# Fitting a minibinder to copper-exporting P-type ATPase A

How can a helical binder grip a small surface where greasy side chains sit among charged and polar ones? It has to cover the nonpolar atoms while finding partners for any polar groups it takes out of water. That is the problem posed by this site on copper-exporting P-type ATPase A from Thermaceae, whose sequence here may represent a single domain.

Target sequence: MENTRQYRLKVPGIHCSGCIRTVEAALKRVPGTVRARVDYLRKEATVAGEAPLQAWLDELQAVGYPAQAIPEEAR

Starting binder, 90 residues: SGAYAHLSDREAVRALRRKMRELERALRKREPEEVVMERLADVAEIVENHRDAVRRIVERFIRRLRRLLKEMGGDDMVDIAIYVLRQALN

All structures and binding outcomes below are computed, not measured. The starting model meets the target through the binder's second and third helices. Every mutation is in the binder, and each mutant is made from the running best and compared with it.

## 1. D79→Y + I80→V

On the third helix, D79 grazes target S17, while I80 rests against target C16, S17 and Y40. Would you expect these mutations to help the binder engage the target?

No, they are predicted to hinder it. No reliable binding arrangement emerges. Valine may underfill the isoleucine's space, or tyrosine may crowd its neighbors.

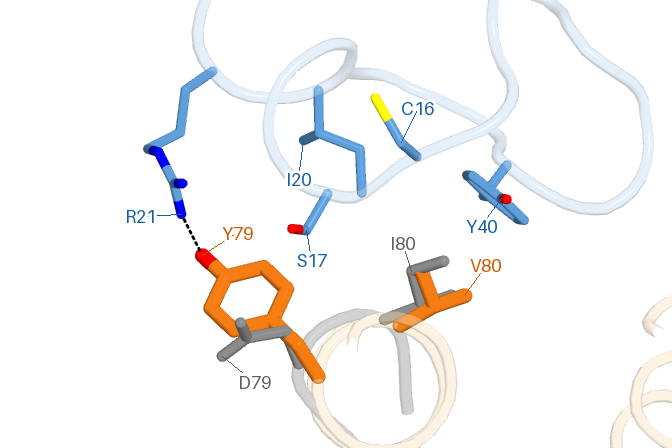
I80→V and D79→Y near target C16, S17 and Y40, with old side chains gray, new ones orange and target residues blue. Dashes in these pictures mark polar contacts in a single prediction; only those that persist from model to model count as bonds in the text.

## 2. M37→L + Y83→E

M37, on the second helix, touches target Y40. Y83, on the third, lies against target I20, E24 and V38, hydrogen-bonding to E24 and the V38 backbone. Does this mutant outperform the running best?

No, it is predicted to underperform, and its placement is uncertain. Glutamate plausibly gives up nonpolar cover while bringing negative charge toward target E24.

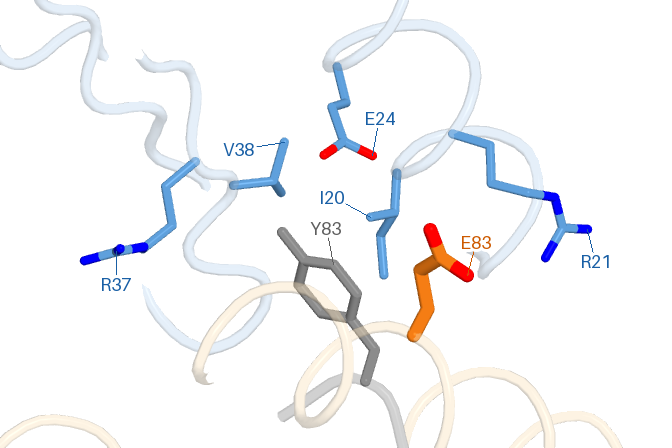
Y83→E near target I20, E24 and V38.

## 3. E33→D + M37→I

E33, on the second helix, hydrogen-bonds to target Y40, which M37 also touches. Would this mutant outcompete the running best?

Plausibly not; they look evenly matched in the prediction, so the starting design stays. The shorter aspartate loses the hydrogen bond, but I37 still meets Y40 and binder V84 joins it, perhaps compensating.

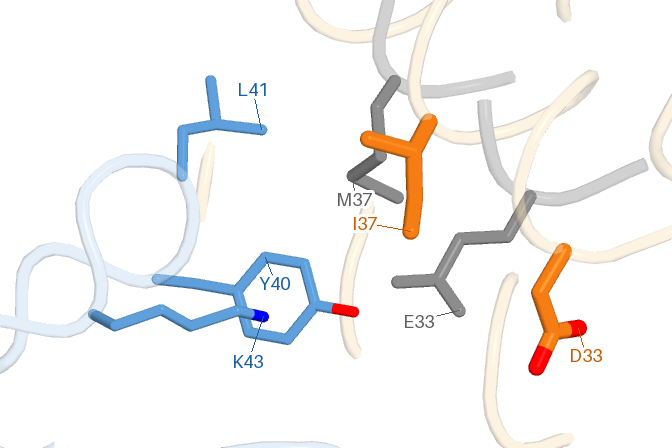
M37→I and E33→D near target Y40, L41 and K43.

## 4. E33→I + N90→W

E33 bonds to target Y40, and N90, at the binder's tip, brushes target R37. Does this mutant bind less or more avidly than the running best?

Less avidly, by prediction. Its position on the target is unresolved. Isoleucine cannot supply the hydrogen bond, but the previous mutant tolerated that loss, so added greasiness or the bulky tryptophan may matter too.

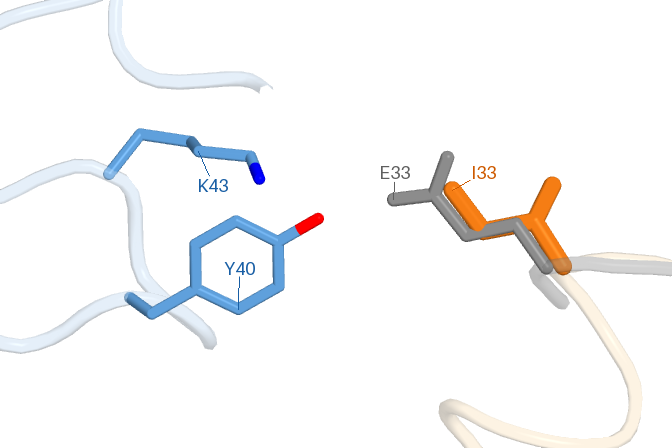
E33→I near target Y40 and K43.

## 5. A41→V + D79→N

A41, on the second helix, only skims target L41, as D79 does target S17. Do these mutations leave binding unchanged?

No, predicted binding goes down. V41 now presses against L41, and N79 remains marginal. The contacts do not explain the decline, though losing negative charge near target R21 could contribute.

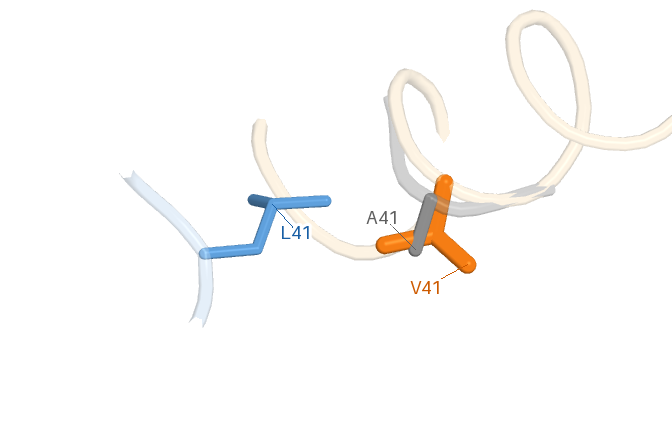
A41→V beside target L41.

## 6. I80→L + N90→G

I80 sits against target C16, S17 and Y40; N90 lightly touches target R37. Should this pair help engagement?

No, it is expected to hinder engagement severely. The model finds no dependable fit. Leucine matches isoleucine in size but branches differently, which may matter in a snug space; glycine's share is unknown.

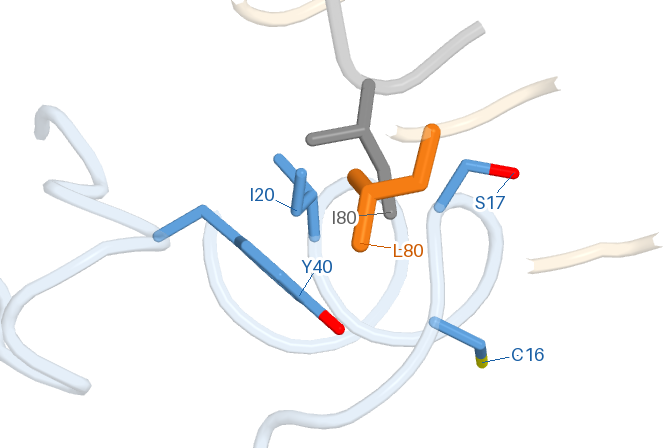
I80→L near target C16, S17, I20 and Y40.

## 7. E33→L + N90→I

E33 accepts a hydrogen bond from target Y40, while N90 lies at the fringe by target R37. Is it correct to say this mutant outperforms the running best?

Incorrect; it is predicted to underperform. Both new side chains make only glancing contact. Binder D79 gains a salt bridge to target R21, and binder V84 reaches Y40, yet these apparently cannot offset replacing polar residues with greasy ones.

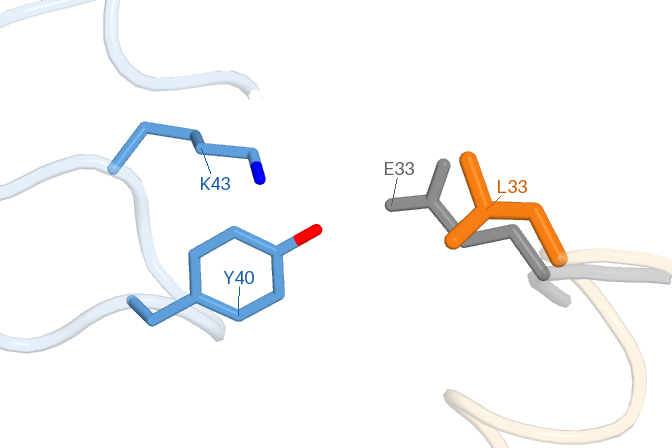
E33→L near target Y40 and K43.

## 8. M37→F + A41→Y

M37 leans on target Y40, and A41 just reaches target L41. Would this mutant outcompete the running best?

No, it is predicted to lose by a wide margin. No convincing complex forms in the model, probably because the aromatic rings need more room than this face offers.

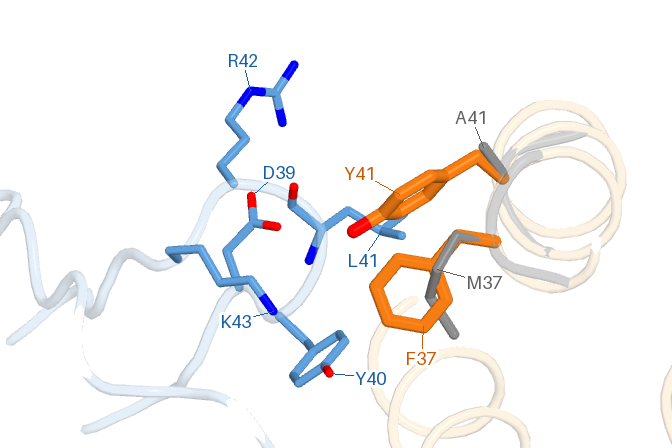
M37→F and A41→Y, laid onto the earlier design's pose, near target Y40 and L41.

## 9. D79→H + Y83→N

D79 borders target S17, while Y83 spans target I20, E24 and V38. Is binding less or more avid?

Far less avid, the prediction says, with no trustworthy placement. Asparagine likely cannot cover I20 as a ring does, and histidine removes a negative charge near target R21.

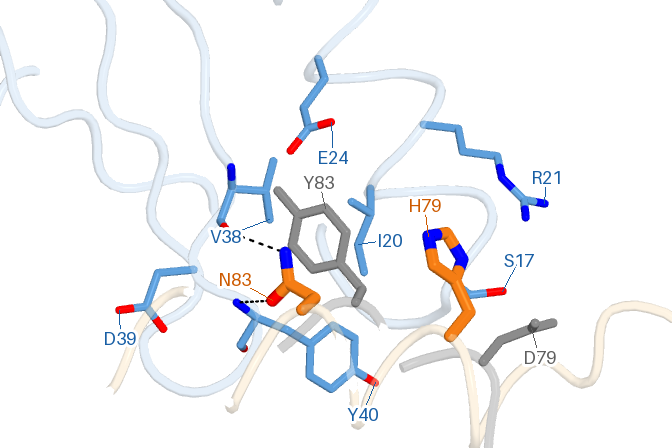
Y83→N and D79→H near target S17, I20, R21, E24 and V38.

## 10. M20→Q + D79→E

M20, on the first helix, has no lasting target contact; D79 grazes target S17. Do these mutations leave binding unchanged?

No, predicted binding goes up, and this mutant becomes the running best. E79 lies against S17, hydrogen-bonds to it and forms a salt bridge with target R21. An extra methylene seems to bring the carboxylate within reach. Q20 stays off the interface, though an indirect contribution is possible.

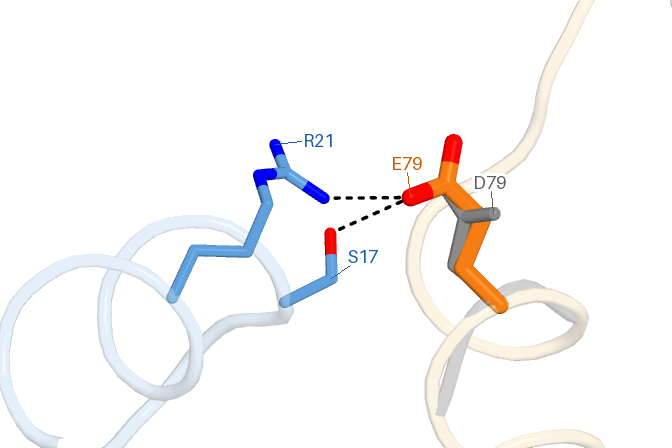
D79→E beside target S17 and R21.

## 11. I80→L + N90→L

With E79 in place, I80 still contacts target C16, S17 and Y40, and N90 brushes target R37. Would you expect this pair to help?

No, predicted engagement falls sharply and the fit becomes uncertain. Leucine at 80 has now fared badly with different partners at 90, strengthening the suspicion that isoleucine's shape matters.

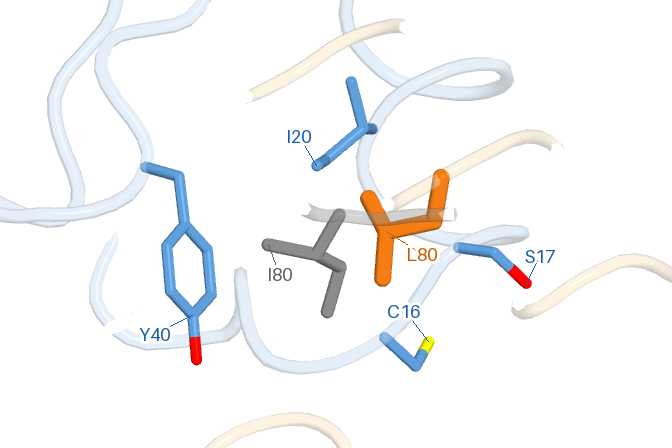
I80→L near target C16, S17, I20 and Y40.

## 12. A41→G + D76→E

A41 skims target L41. D76, on the third helix, touches target C16 and hydrogen-bonds to both the backbone and side chain of target S17. Does this mutant outperform the running best?

No, it is predicted to underperform badly. E76 touches C16 and S17 and keeps the backbone bond but loses the side-chain bond, and binder E79 no longer packs against S17. Extra length may disturb a close fit, while G41, still marginal, could loosen its helix.

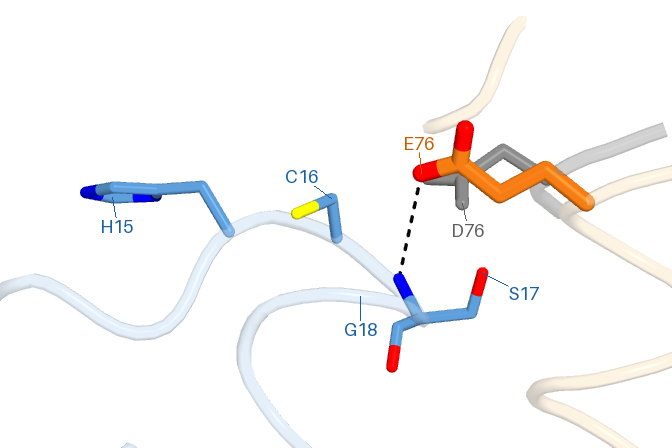
D76→E near target H15, C16 and S17.

## 13. M37→A + Y83→F

M37 now touches target Y40 and L41. Y83 contacts target I20, E24 and V38, bonding through its hydroxyl. Would this mutant outcompete the running best?

Yes, it is predicted to, and it becomes the running best. F83 retains only the I20 contact, and A37 hardly reaches the target. However, binder L40 and A41 settle against target L41, and binder E33 gains a salt bridge to target K43. Trimming these side chains may let the second helix seat better.

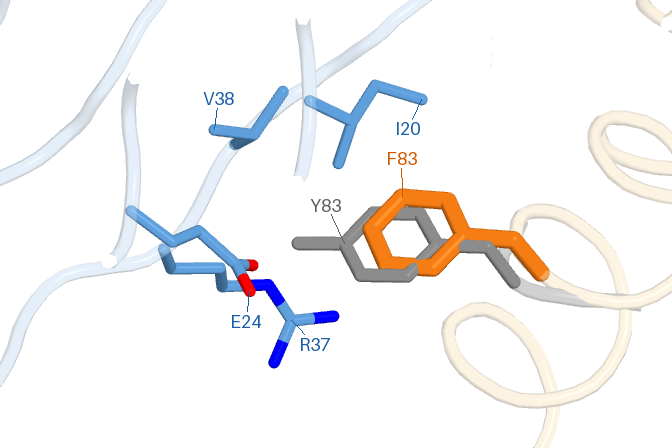
Y83→F near target I20, E24 and V38.

## 14. E33→N + I80→F

E33 pairs with target Y40 and K43; I80 meets target C16, S17 and Y40. Does this mutant bind less or more avidly?

Much less avidly, as modelled, and without a credible arrangement. Neutral asparagine cannot make the salt bridge, and phenylalanine may be too large for its space.

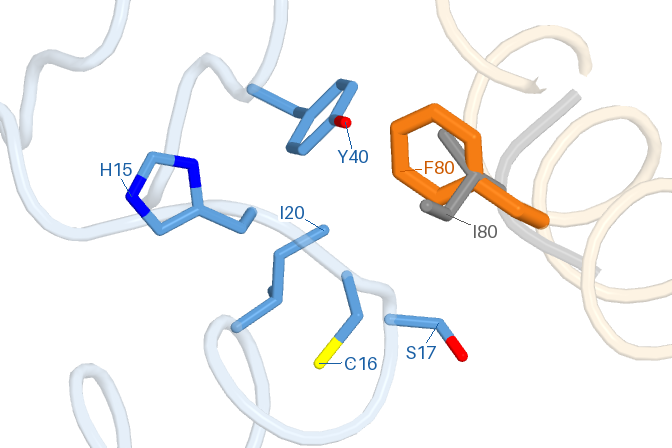
I80→F near target C16, S17 and Y40.

## 15. L40→K + E79→Q

Binder L40, on the second helix, rests on target L41, while E79 links to target S17 and R21. Is binding unchanged?

No, predicted binding drops steeply, and the model cannot place the binder securely. Glutamine keeps the length but forfeits the charge, and lysine puts a charge beside a leucine. Either could be costly.

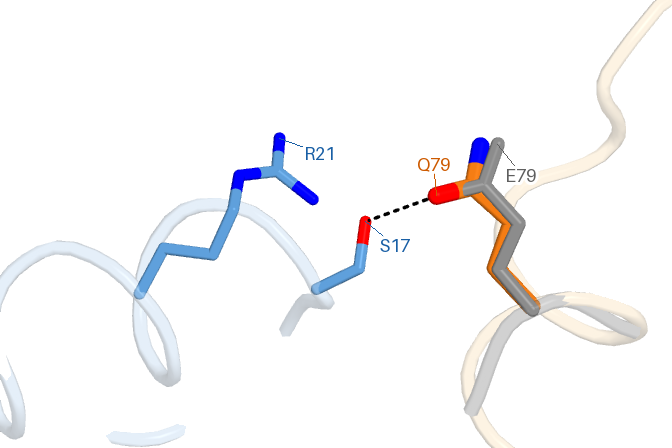
E79→Q beside target S17 and R21.

## 16. A15→V + F83→Y

A15, on the first helix, has no regular target contact; F83 covers target I20. Should these mutations help engagement?

No, they are expected to hinder it greatly. Y83 regains its contacts and hydrogen bonds with target E24 and V38, while V15 remains away from the target. The contacts do not explain this result. Burying the hydroxyl might cost more than its bonds repay, or valine might disturb the binder's fold.

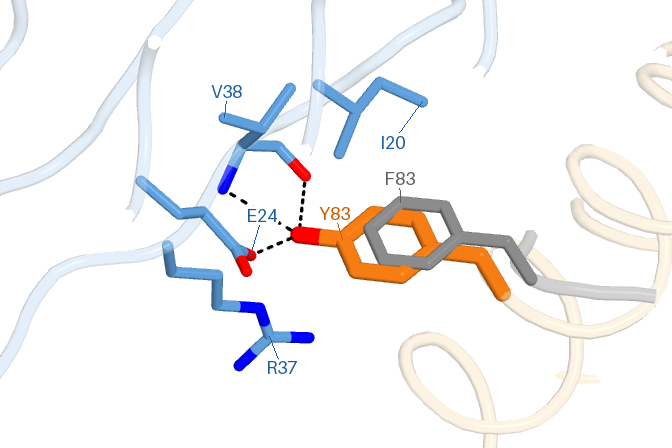
F83→Y near target I20, E24 and V38.

## 17. A3→K + L69→H

Neither A3, in the opening loop, nor L69, on the second helix, consistently touches the target. Does this mutant outperform the running best?

Yes, it is predicted to, and it becomes the running best. Neither new residue holds a target contact, so the interface offers no explanation. An effect on overall charge or folding is conceivable.

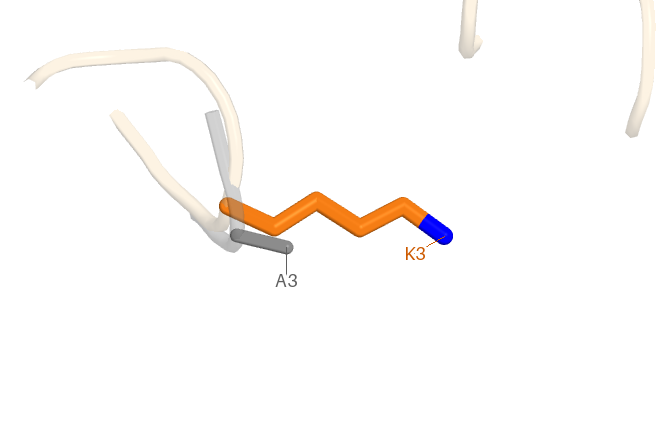
A3→K, with no target residue close enough to be drawn.

## 18. D76→Q + I80→K

D76 touches target C16 and bonds to target S17; I80 contacts both, along with target Y40. Would this mutant outcompete the running best?

No, it is predicted to lose heavily, with no dependable docking. Glutamine lengthens and neutralizes a closely fitted residue, and lysine probably brings charge into a sheltered spot.

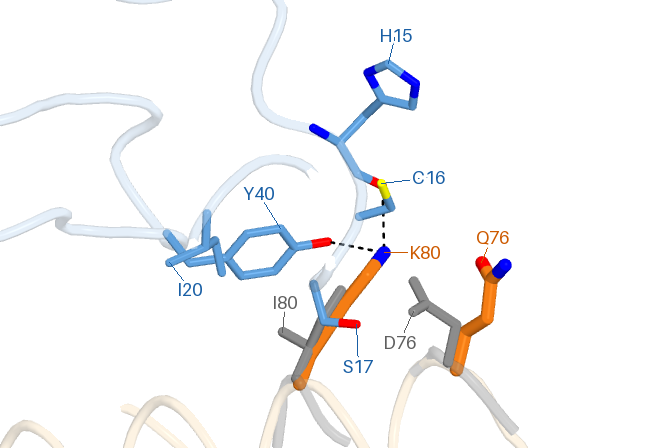
I80→K and D76→Q near target C16, S17 and Y40.

## 19. L40→Q + I80→R

Binder L40 covers target L41, and I80 nestles against target C16, S17 and Y40. Is binding less or more avid?

Far less avid, by prediction, and the placement is unreliable. Both mutations put polar groups where hydrocarbon sat, likely weakening the nonpolar contact.

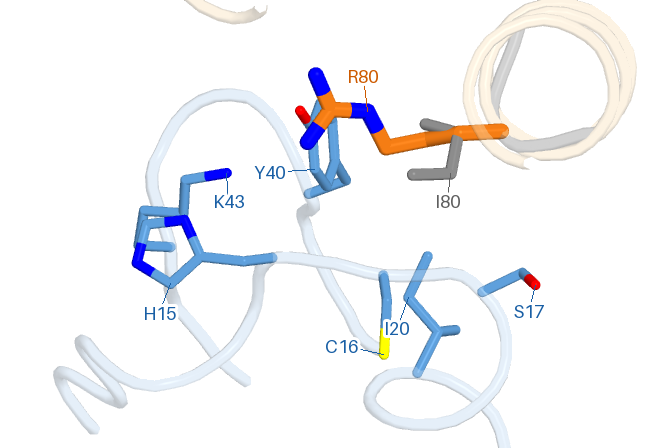
I80→R, laid onto the earlier design's pose, near target C16, S17 and Y40.

## What does this target want from a binder?

The overall best is mutant 17, carrying A3→K + M20→Q + M37→A + L69→H + D79→E + Y83→F. It has a confidently modelled interface and is predicted to bind far better than the start.

Final sequence: SGKYAHLSDREAVRALRRKQRELERALRKREPEEVVAERLADVAEIVENHRDAVRRIVERFIRRLRRLHKEMGGDDMVEIAIFVLRQALN

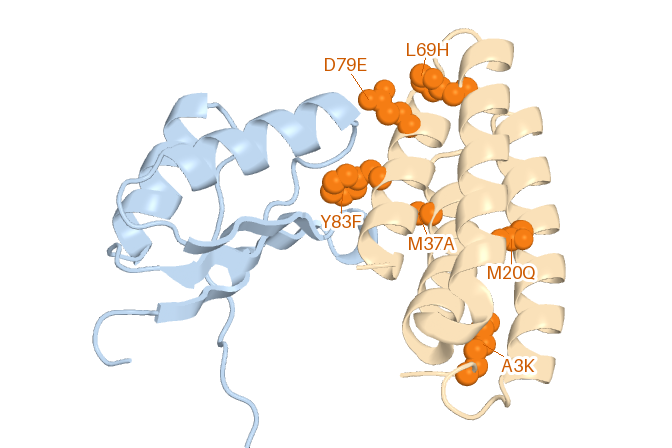
The final complex, with the target pale blue, the binder pale orange and side chains that differ from the start as orange spheres.

Since mutations come in pairs, the preferences at single positions are inferences. The predictions favor a closely fitted nonpolar center. Binder I80 meets target C16, S17 and Y40, and every mutant replacing it fares worse. A ring at binder 83, phenylalanine in the best design, covers target I20. Binder L40, A41 and V84 gather around target L41, with V84 also touching target Y40, and a small residue suffices at binder 37.

Around that center, the predictions favor acids of the appropriate length: a short D76 for target S17, a longer E79 for target S17 and R21, and E33 for target H15, Y40 and K43. Binder Q87, never varied, lies against target R37 and hydrogen-bonds to the target V38 backbone.

They disfavor reshaping I80, placing polar or charged groups at binder 40, 80 or 83, putting bulky rings at binder 37 and 41 together, and neutralizing the acids. Extra hydrogen bonds or contacts alone do not ensure better predicted binding.